Editing a nanobody against a Trm112 family protein

The target is a Trm112 family protein from Staphylothermus marinus.

Target sequence: MMRYWGIDYIKCIYCSNYPLKLIVLDYVKESIDTAGLEKPLCRNYCGYLNESIQKNKEYPCNECLSIGIREAVLYCDKCNRWYPVINGILQMLRDNKRKESVEKEFLKKWSDKLPKQIVYEGKPFNLSNI

Starting nanobody, numbered sequentially along the chain: DVQLVESGGGSVQAGGSLRLSCAASGRTISDLNLAWFRQAPGKEREFVVAIIQEYGTTSYADSVKGRFTISVDNAKDTVYLQMNSLKPEDTAVYYCAAVEAVTRYEEFYEYWGLGTQVTVSS

The two are predicted to dock like this:
């Protein structure tokens, strides 16, 4: 199950851009026992608040961990590439391993919720010719 | 289509308060995630606060935390920004924005108001 904390260590596989921008489309709330966990959970970047980790700042890690991400997009704002999360699993594949029909169906499914710059201008596949 | 109209801006002395309103039309805001951004003269537009209605959570920029409060009246399709203990550094045009997806990134917000000026004098 994809979680917001994954943003702390995930980079674009083409241009190494960090952090990637997470857009959540579908999720589940779960009761998670976080007692005994050292916080902040992240070392460098809080993907939940979209900010770098600052010393002596409290972060809402209990709230963050309660969110299981089922469907989402990770977006690279340097190379304009997007990577889907499907059924809670990040699909971070190089372009030659991605299937155009599958990728466009994902975009069509979520086109009403996804930002238009991703749906119509994103790489490697988009809906601009439809 | 969603249209956003801000109001409540004005001039106030440092230490004072203002309440901004953002009225939405075209669809209910209960389906939207909402934010306030601001832009001071000669600066880039910056994040102030977001409410992620799907999670029932809010997040504030550090510079306004404890002084500003966002609230939503879904029955009136209106978002508010209560601004207390105002400082000259809070002088800016304040923009209401909305998006359907769960995100706090400015570039993904699709619906924007025209903004309302807030001026804080010493």

All structures and effects on binding described here are computed, not measured.

The first trial makes two edits in CDR3 of the starting nanobody, which serves as the reference: A101G and F108V. A101 rests against the target's K113, and F108 lies against its K21, I23, Y75, P115, Q117 and I118. Predicted affinity is far lower, and the variant cannot be placed reliably on the target. Valine probably covers too little of that largely nonpolar patch, and glycine may loosen the loop, but the two effects cannot be separated.

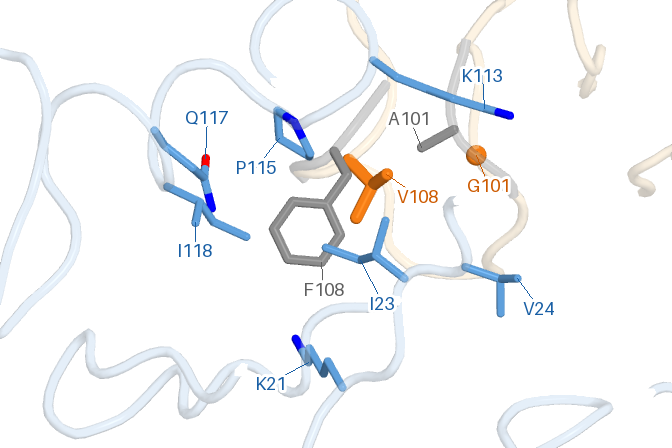
F108V and A101G overlaid on the reference pose, with old side chains in gray, new ones in orange, and target residues including K21, I23, K113 and P115 in blue. Here and below, any dashes link polar atoms that lie close in one sampled model; the text follows the consensus of the predictions, so the two can differ.

The next trial pairs E54M in CDR2 with R104T in CDR3. E54 touches the target's Y27, hydrogen-bonds to it through the backbone and forms a salt bridge with its K113. R104 hydrogen-bonds to the backbone of target Y48. The modelled interface deteriorates sharply, leaving no trustworthy pose. Methionine cannot form a salt bridge and threonine lacks arginine's reach, so either edit could be responsible.

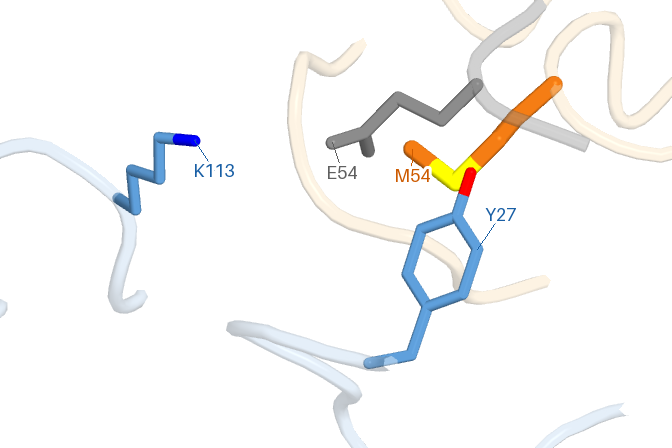
E54M beside the target's Y27 and K113.

V99F changes a CDR3 residue that makes no consistent contact with the target. The result is a large predicted loss, with the binding mode left uncertain. Contacts do not explain this, though a bulky ring might disturb the base of the loop.

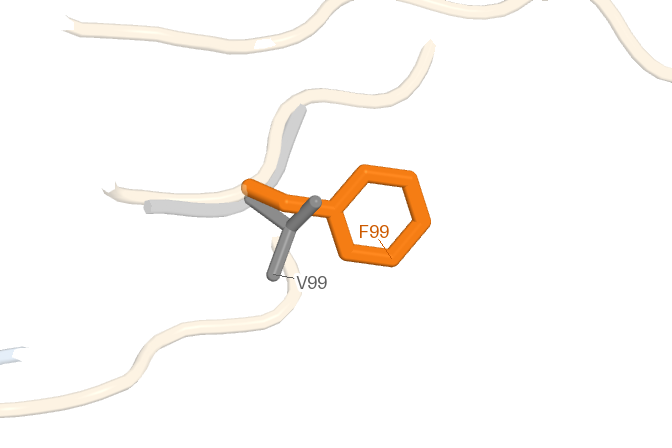
V99F overlaid on the reference pose, with no target residue near enough to be drawn.

T103S alters a CDR3 residue that only grazes the target's L22 and I23. It is predicted to be strongly deleterious, and no dependable complex emerges. The edit removes just a methyl group, and such light contact hardly accounts for the effect. Threonine's branched side chain may help hold the loop in an extended shape.

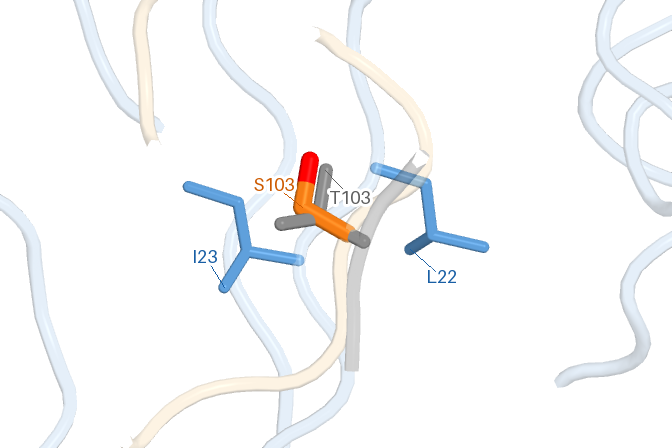
T103S beside the target's L22 and I23.

The following trial combines V102A with T103S. Binder V102 sits against the target's V24, and their backbones are hydrogen-bonded, while T103 lightly touches target L22 and I23. Predicted affinity decreases steeply, and the pose is again unresolved. T103S does this alone, so the trial says little about alanine at 102.

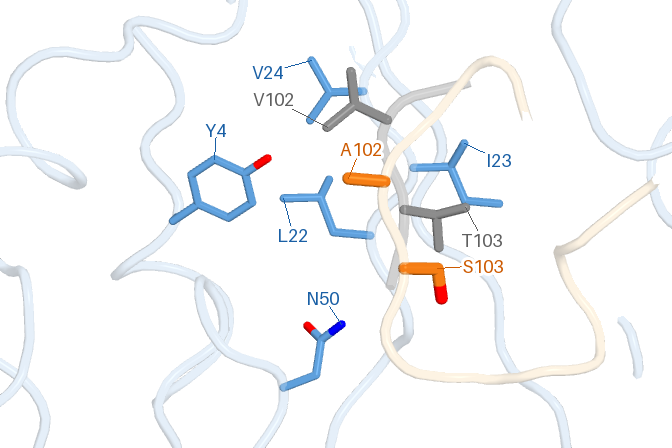
V102A and T103S overlaid on the reference pose, near the target's Y4, L22, I23, V24 and N50.

Y55F and F108I come next. Y55, in CDR2, nestles among the target's Y4, Y27, Y48 and I67, with a hydrogen bond to Y4 and a backbone one to K29. F108 covers the target patch around I23 and P115. The modelled interface deteriorates greatly, and the nanobody's placement becomes unreliable. Losing the tyrosine hydroxyl, the flat ring at 108, or both could explain it.

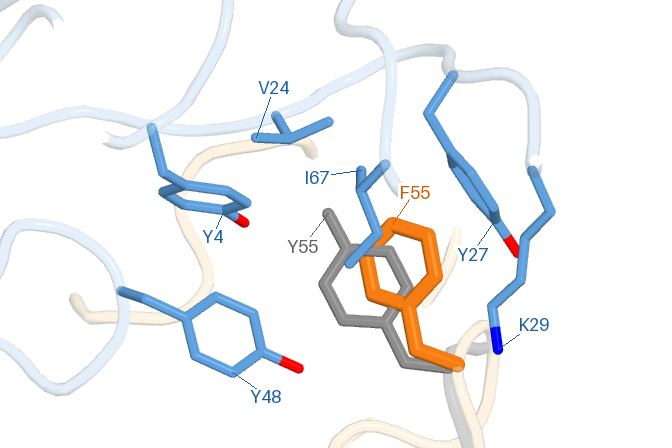
Y55F overlaid on the reference pose, among the target's Y4, Y27, K29, Y48 and I67.

E110Q edits a CDR3 residue that brushes the target's L114, P115 and K116. Predicted affinity is higher, and this variant becomes the reference. Q110 hydrogen-bonds to the backbone of target D112. Binder A101 and T103 now settle against target I23, although the salt bridge from E54, the bond from Y105 to target N50 and the packing of V102 against target V24 all lapse. The likely advantage is that an amide can donate a hydrogen bond, as a carboxylate cannot, and brings no negative charge toward D112.

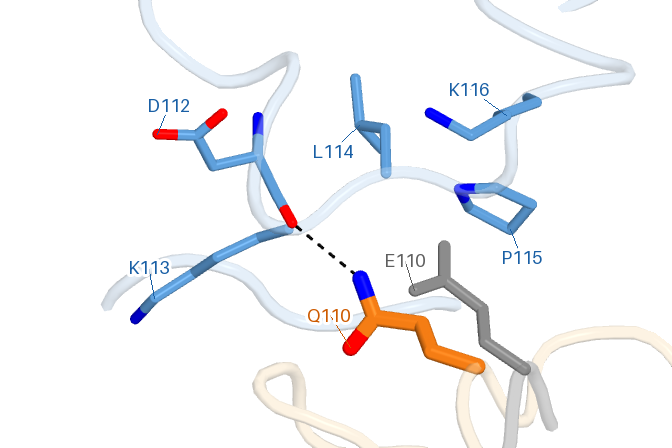
E110Q beside the target's D112, K113, L114, P115 and K116.

On this reference, E107K is tried with F108L. E107, in CDR3, forms a salt bridge with the target's K21 but also lies near its similarly charged D77. F108 contacts target K21, I23, Y75, P115 and I118. A large predicted loss follows, without a credible pose. Lysine might suit D77, yet it would repel K21, and leucine may be a poor substitute for the ring. Every replacement of F108 so far has come with a second edit, so its importance remains an inference.

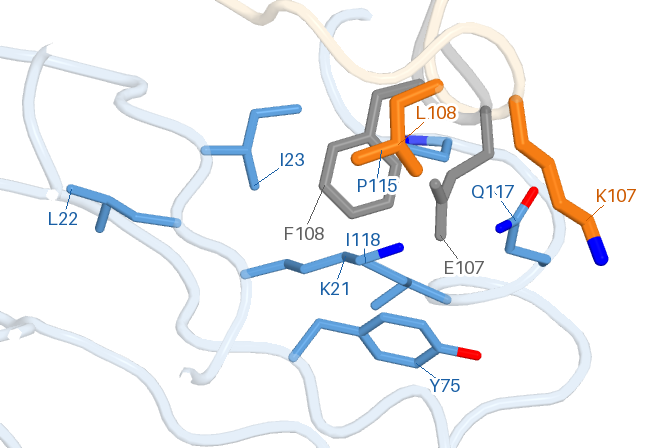
F108L and E107K overlaid on the reference pose, near the target's K21, I23, Y75 and P115.

Another trial joins S59V in CDR2 with Y105F in CDR3. S59 makes only glancing contact with the target's L49. Y105 leans on target K21 and N50 and hydrogen-bonds to target Y45. Predicted affinity is lower, so the reference stays. V59 now presses against L49, and F105 keeps the ring contacts without the bond to Y45, while binder A101 and T103 lose their packing against target I23. The added nonpolar contact apparently fails to offset these changes, though this trial cannot assign the loss to either edit.

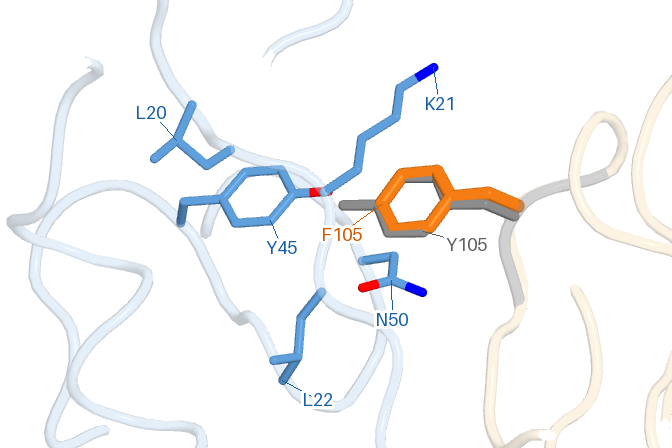
Y105F beside the target's K21, Y45 and N50.

T57S is then tested with V102I. T57, in CDR2, touches and hydrogen-bonds to the target's E63, and V102 now holds only its backbone bond to target V24. The modelled interface improves greatly, and both edits are carried forward. S57 keeps the bond to E63. I102 keeps the backbone pairing and adds side-chain contact with target V24 and Y27. Better filling of this nonpolar spot by isoleucine's extra carbon is a plausible reason, but the smaller serine may contribute too.

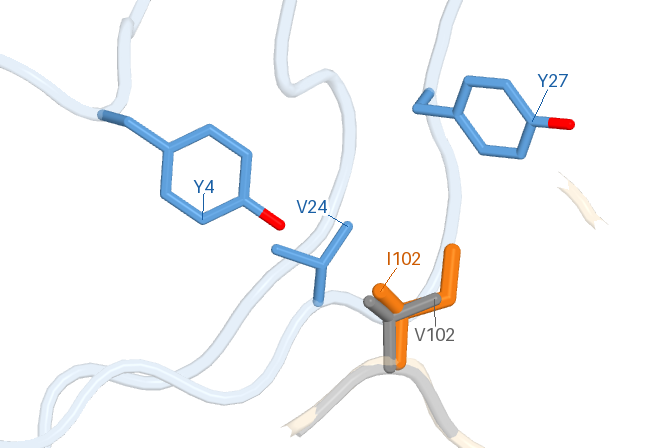
V102I beside the target's Y4, V24 and Y27.

E100R reverses the charge of a CDR3 residue that lies along the target's K113. It is predicted to be beneficial and joins the reference. R100 still touches K113 and gains a salt bridge with target D112. The neighboring lysine might seem to call for an acidic partner, but arginine's long side chain can run past it to the aspartate, which probably explains the gain.

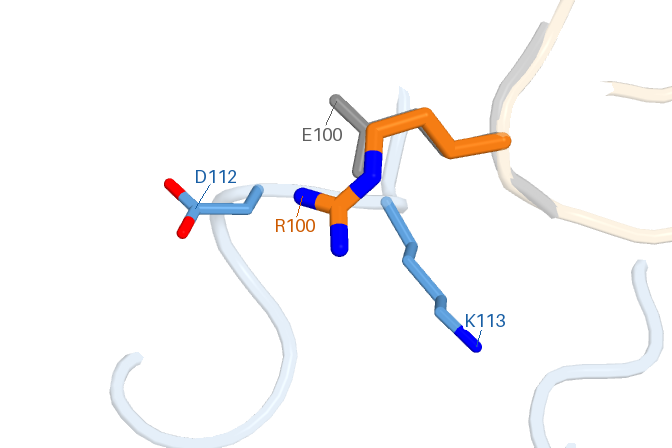
E100R beside the target's D112 and K113.

The next edits are E54N and R104G. E54 contacts the target's Y27 and has a backbone hydrogen bond to it. R104 bonds to the backbone of target Y48 and now also rests on L49. Predicted affinity decreases sharply, and no binding mode can be trusted. Glycine removes the whole side chain at 104 and adds flexibility, while the shorter asparagine may cover Y27 less well. Their shares of the loss are unknown.

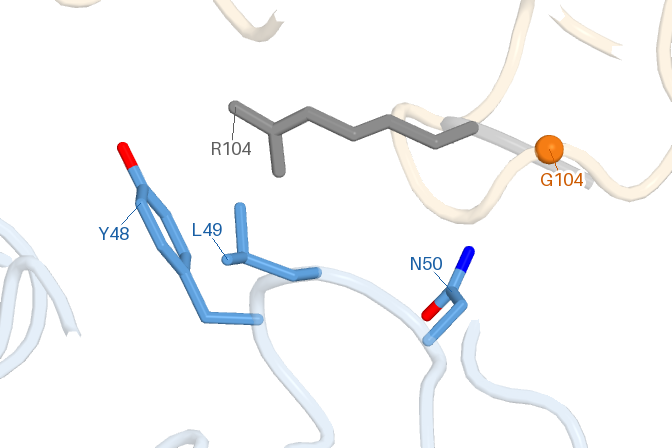
R104G overlaid on the reference pose, near the target's Y48, L49 and N50.

R104T is now tried alone, replacing the arginine that reaches the target's Y48 backbone and L49. This gives a predicted loss, and the reference is kept. T104 hydrogen-bonds to target N50 instead, and binder R100 adds contact with target D112. The new bond seems not to repay what the longer side chain provided, which suggests that the edits at 104 also contributed to the losses in the earlier pairs.

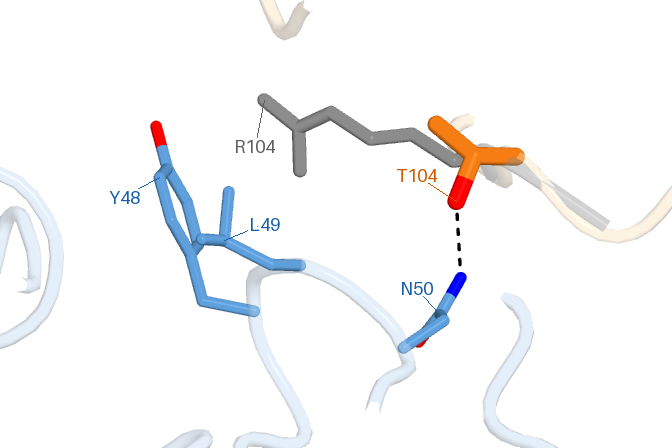
R104T beside the target's Y48, L49 and N50.

A101D changes the small CDR3 residue tucked against the target's I23 and K113. Predicted affinity is much lower, and the complex no longer has a well-defined arrangement. Although K113 offers an opposite charge, aspartate probably crowds this spot and would have to give up water beside the nonpolar I23.

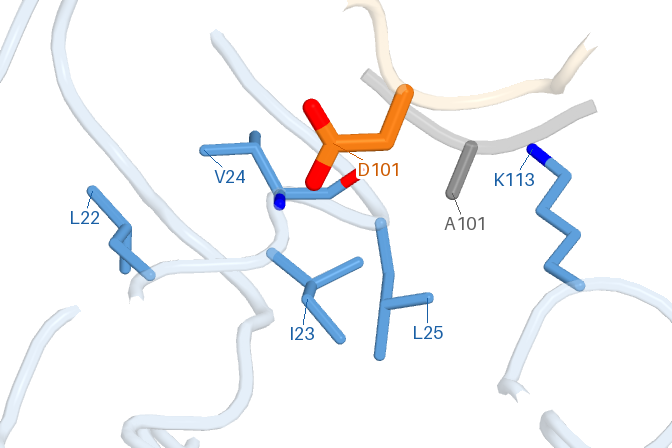
A101D overlaid on the reference pose, near the target's I23, V24, L25 and K113.

Y105F is tested by itself, at the tyrosine that contacts the target's K21 and N50 and hydrogen-bonds to its Y45. The edit is predicted to be neutral and is not adopted. F105 retains the contacts with K21 and N50, so the hydroxyl appears dispensable. This points to S59V as the costlier edit in the earlier pair, although the reference has changed since then.

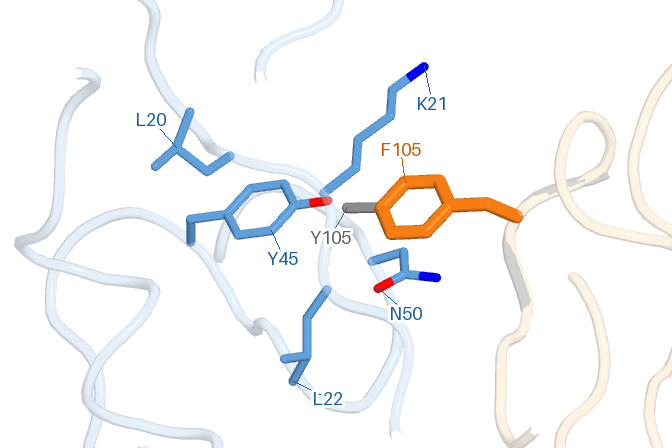
Y105F beside the target's L20, K21, L22, Y45 and N50.

I102L is combined with Y105F. I102 pairs with the backbone of the target's V24 and fits against V24 and Y27, while Y105 contacts target K21, N50 and Y45. The modelled interface deteriorates markedly, and the reference stands. L102 keeps the same partners, F105 again lacks the bond to Y45, and R100 adds contact with target D112. In CDR2, however, E54 loses its hold on target Y27, and Y55 loses its bond to target Y4. Since Y105F alone is neutral on this reference, leucine is the likely cause. It branches farther from the backbone than isoleucine or valine, and that shape may unsettle the neighboring CDR2 contacts.

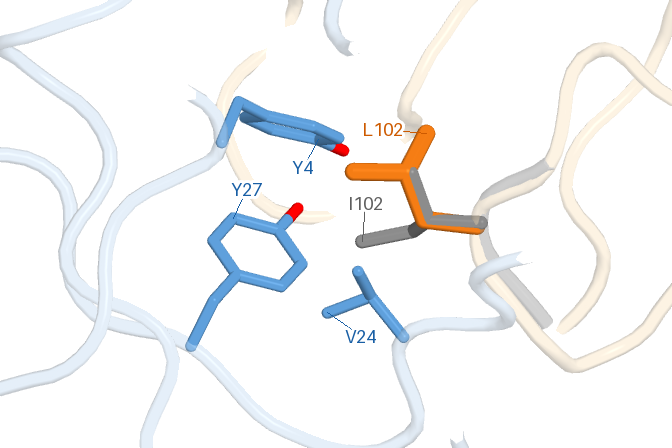
I102L beside the target's Y4, V24 and Y27.

The best design overall carries T57S, E100R, V102I and E110Q. Its predicted affinity is far higher than that of the starting nanobody, and its interface is modelled with confidence.

Final sequence: DVQLVESGGGSVQAGGSLRLSCAASGRTISDLNLAWFRQAPGKEREFVVAIIQEYGSTSYADSVKGRFTISVDNAKDTVYLQMNSLKPEDTAVYYCAAVRAITRYEEFYQYWGLGTQVTVSS

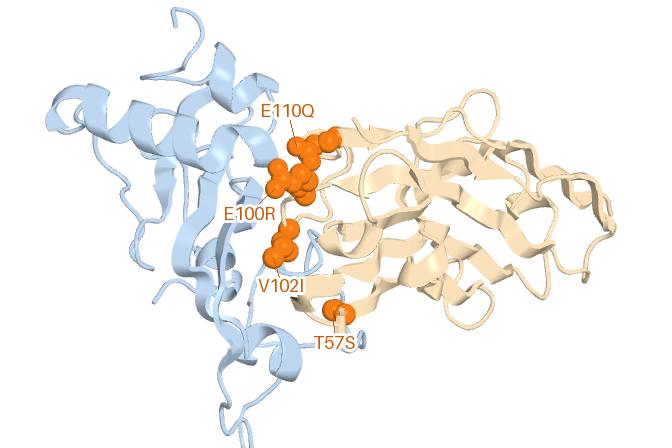
The whole final complex, with the target in pale blue, the binder in pale orange and the side chains that differ from the start as orange spheres.

Against this target, the predictions favor a CDR3 that pairs its backbone with the target's V24 and fits closely on either side. Binder position 102 does best with isoleucine, which reaches target V24 and Y27, though its gain came together with serine at 57. Around it, the preferred residues are a small, uncharged alanine at 101, threonine at 103 and a long arginine at 104 for target Y48 and L49. Near the target's acidic D112, arginine at 100 and glutamine at 110 are each favored over glutamate. At 105, either tyrosine or phenylalanine serves against target K21 and N50.

The best modelled interface also keeps binder F108 on the target's I23 and P115 patch, E107 paired with target K21, and framework D62 paired with target K57. In CDR2, E54 lies against target Y27, Y55 sits among target Y4, Y27, Y48 and I67, and S57 bonds to target Y48 and E63. None of these positions was edited alone, so their individual requirements are less certain. The predictions argue against phenylalanine at 99, aspartate at 101, serine at 103, a short side chain at 104 and probably leucine at 102, and more tentatively against valine at 59 or an aliphatic residue at 108.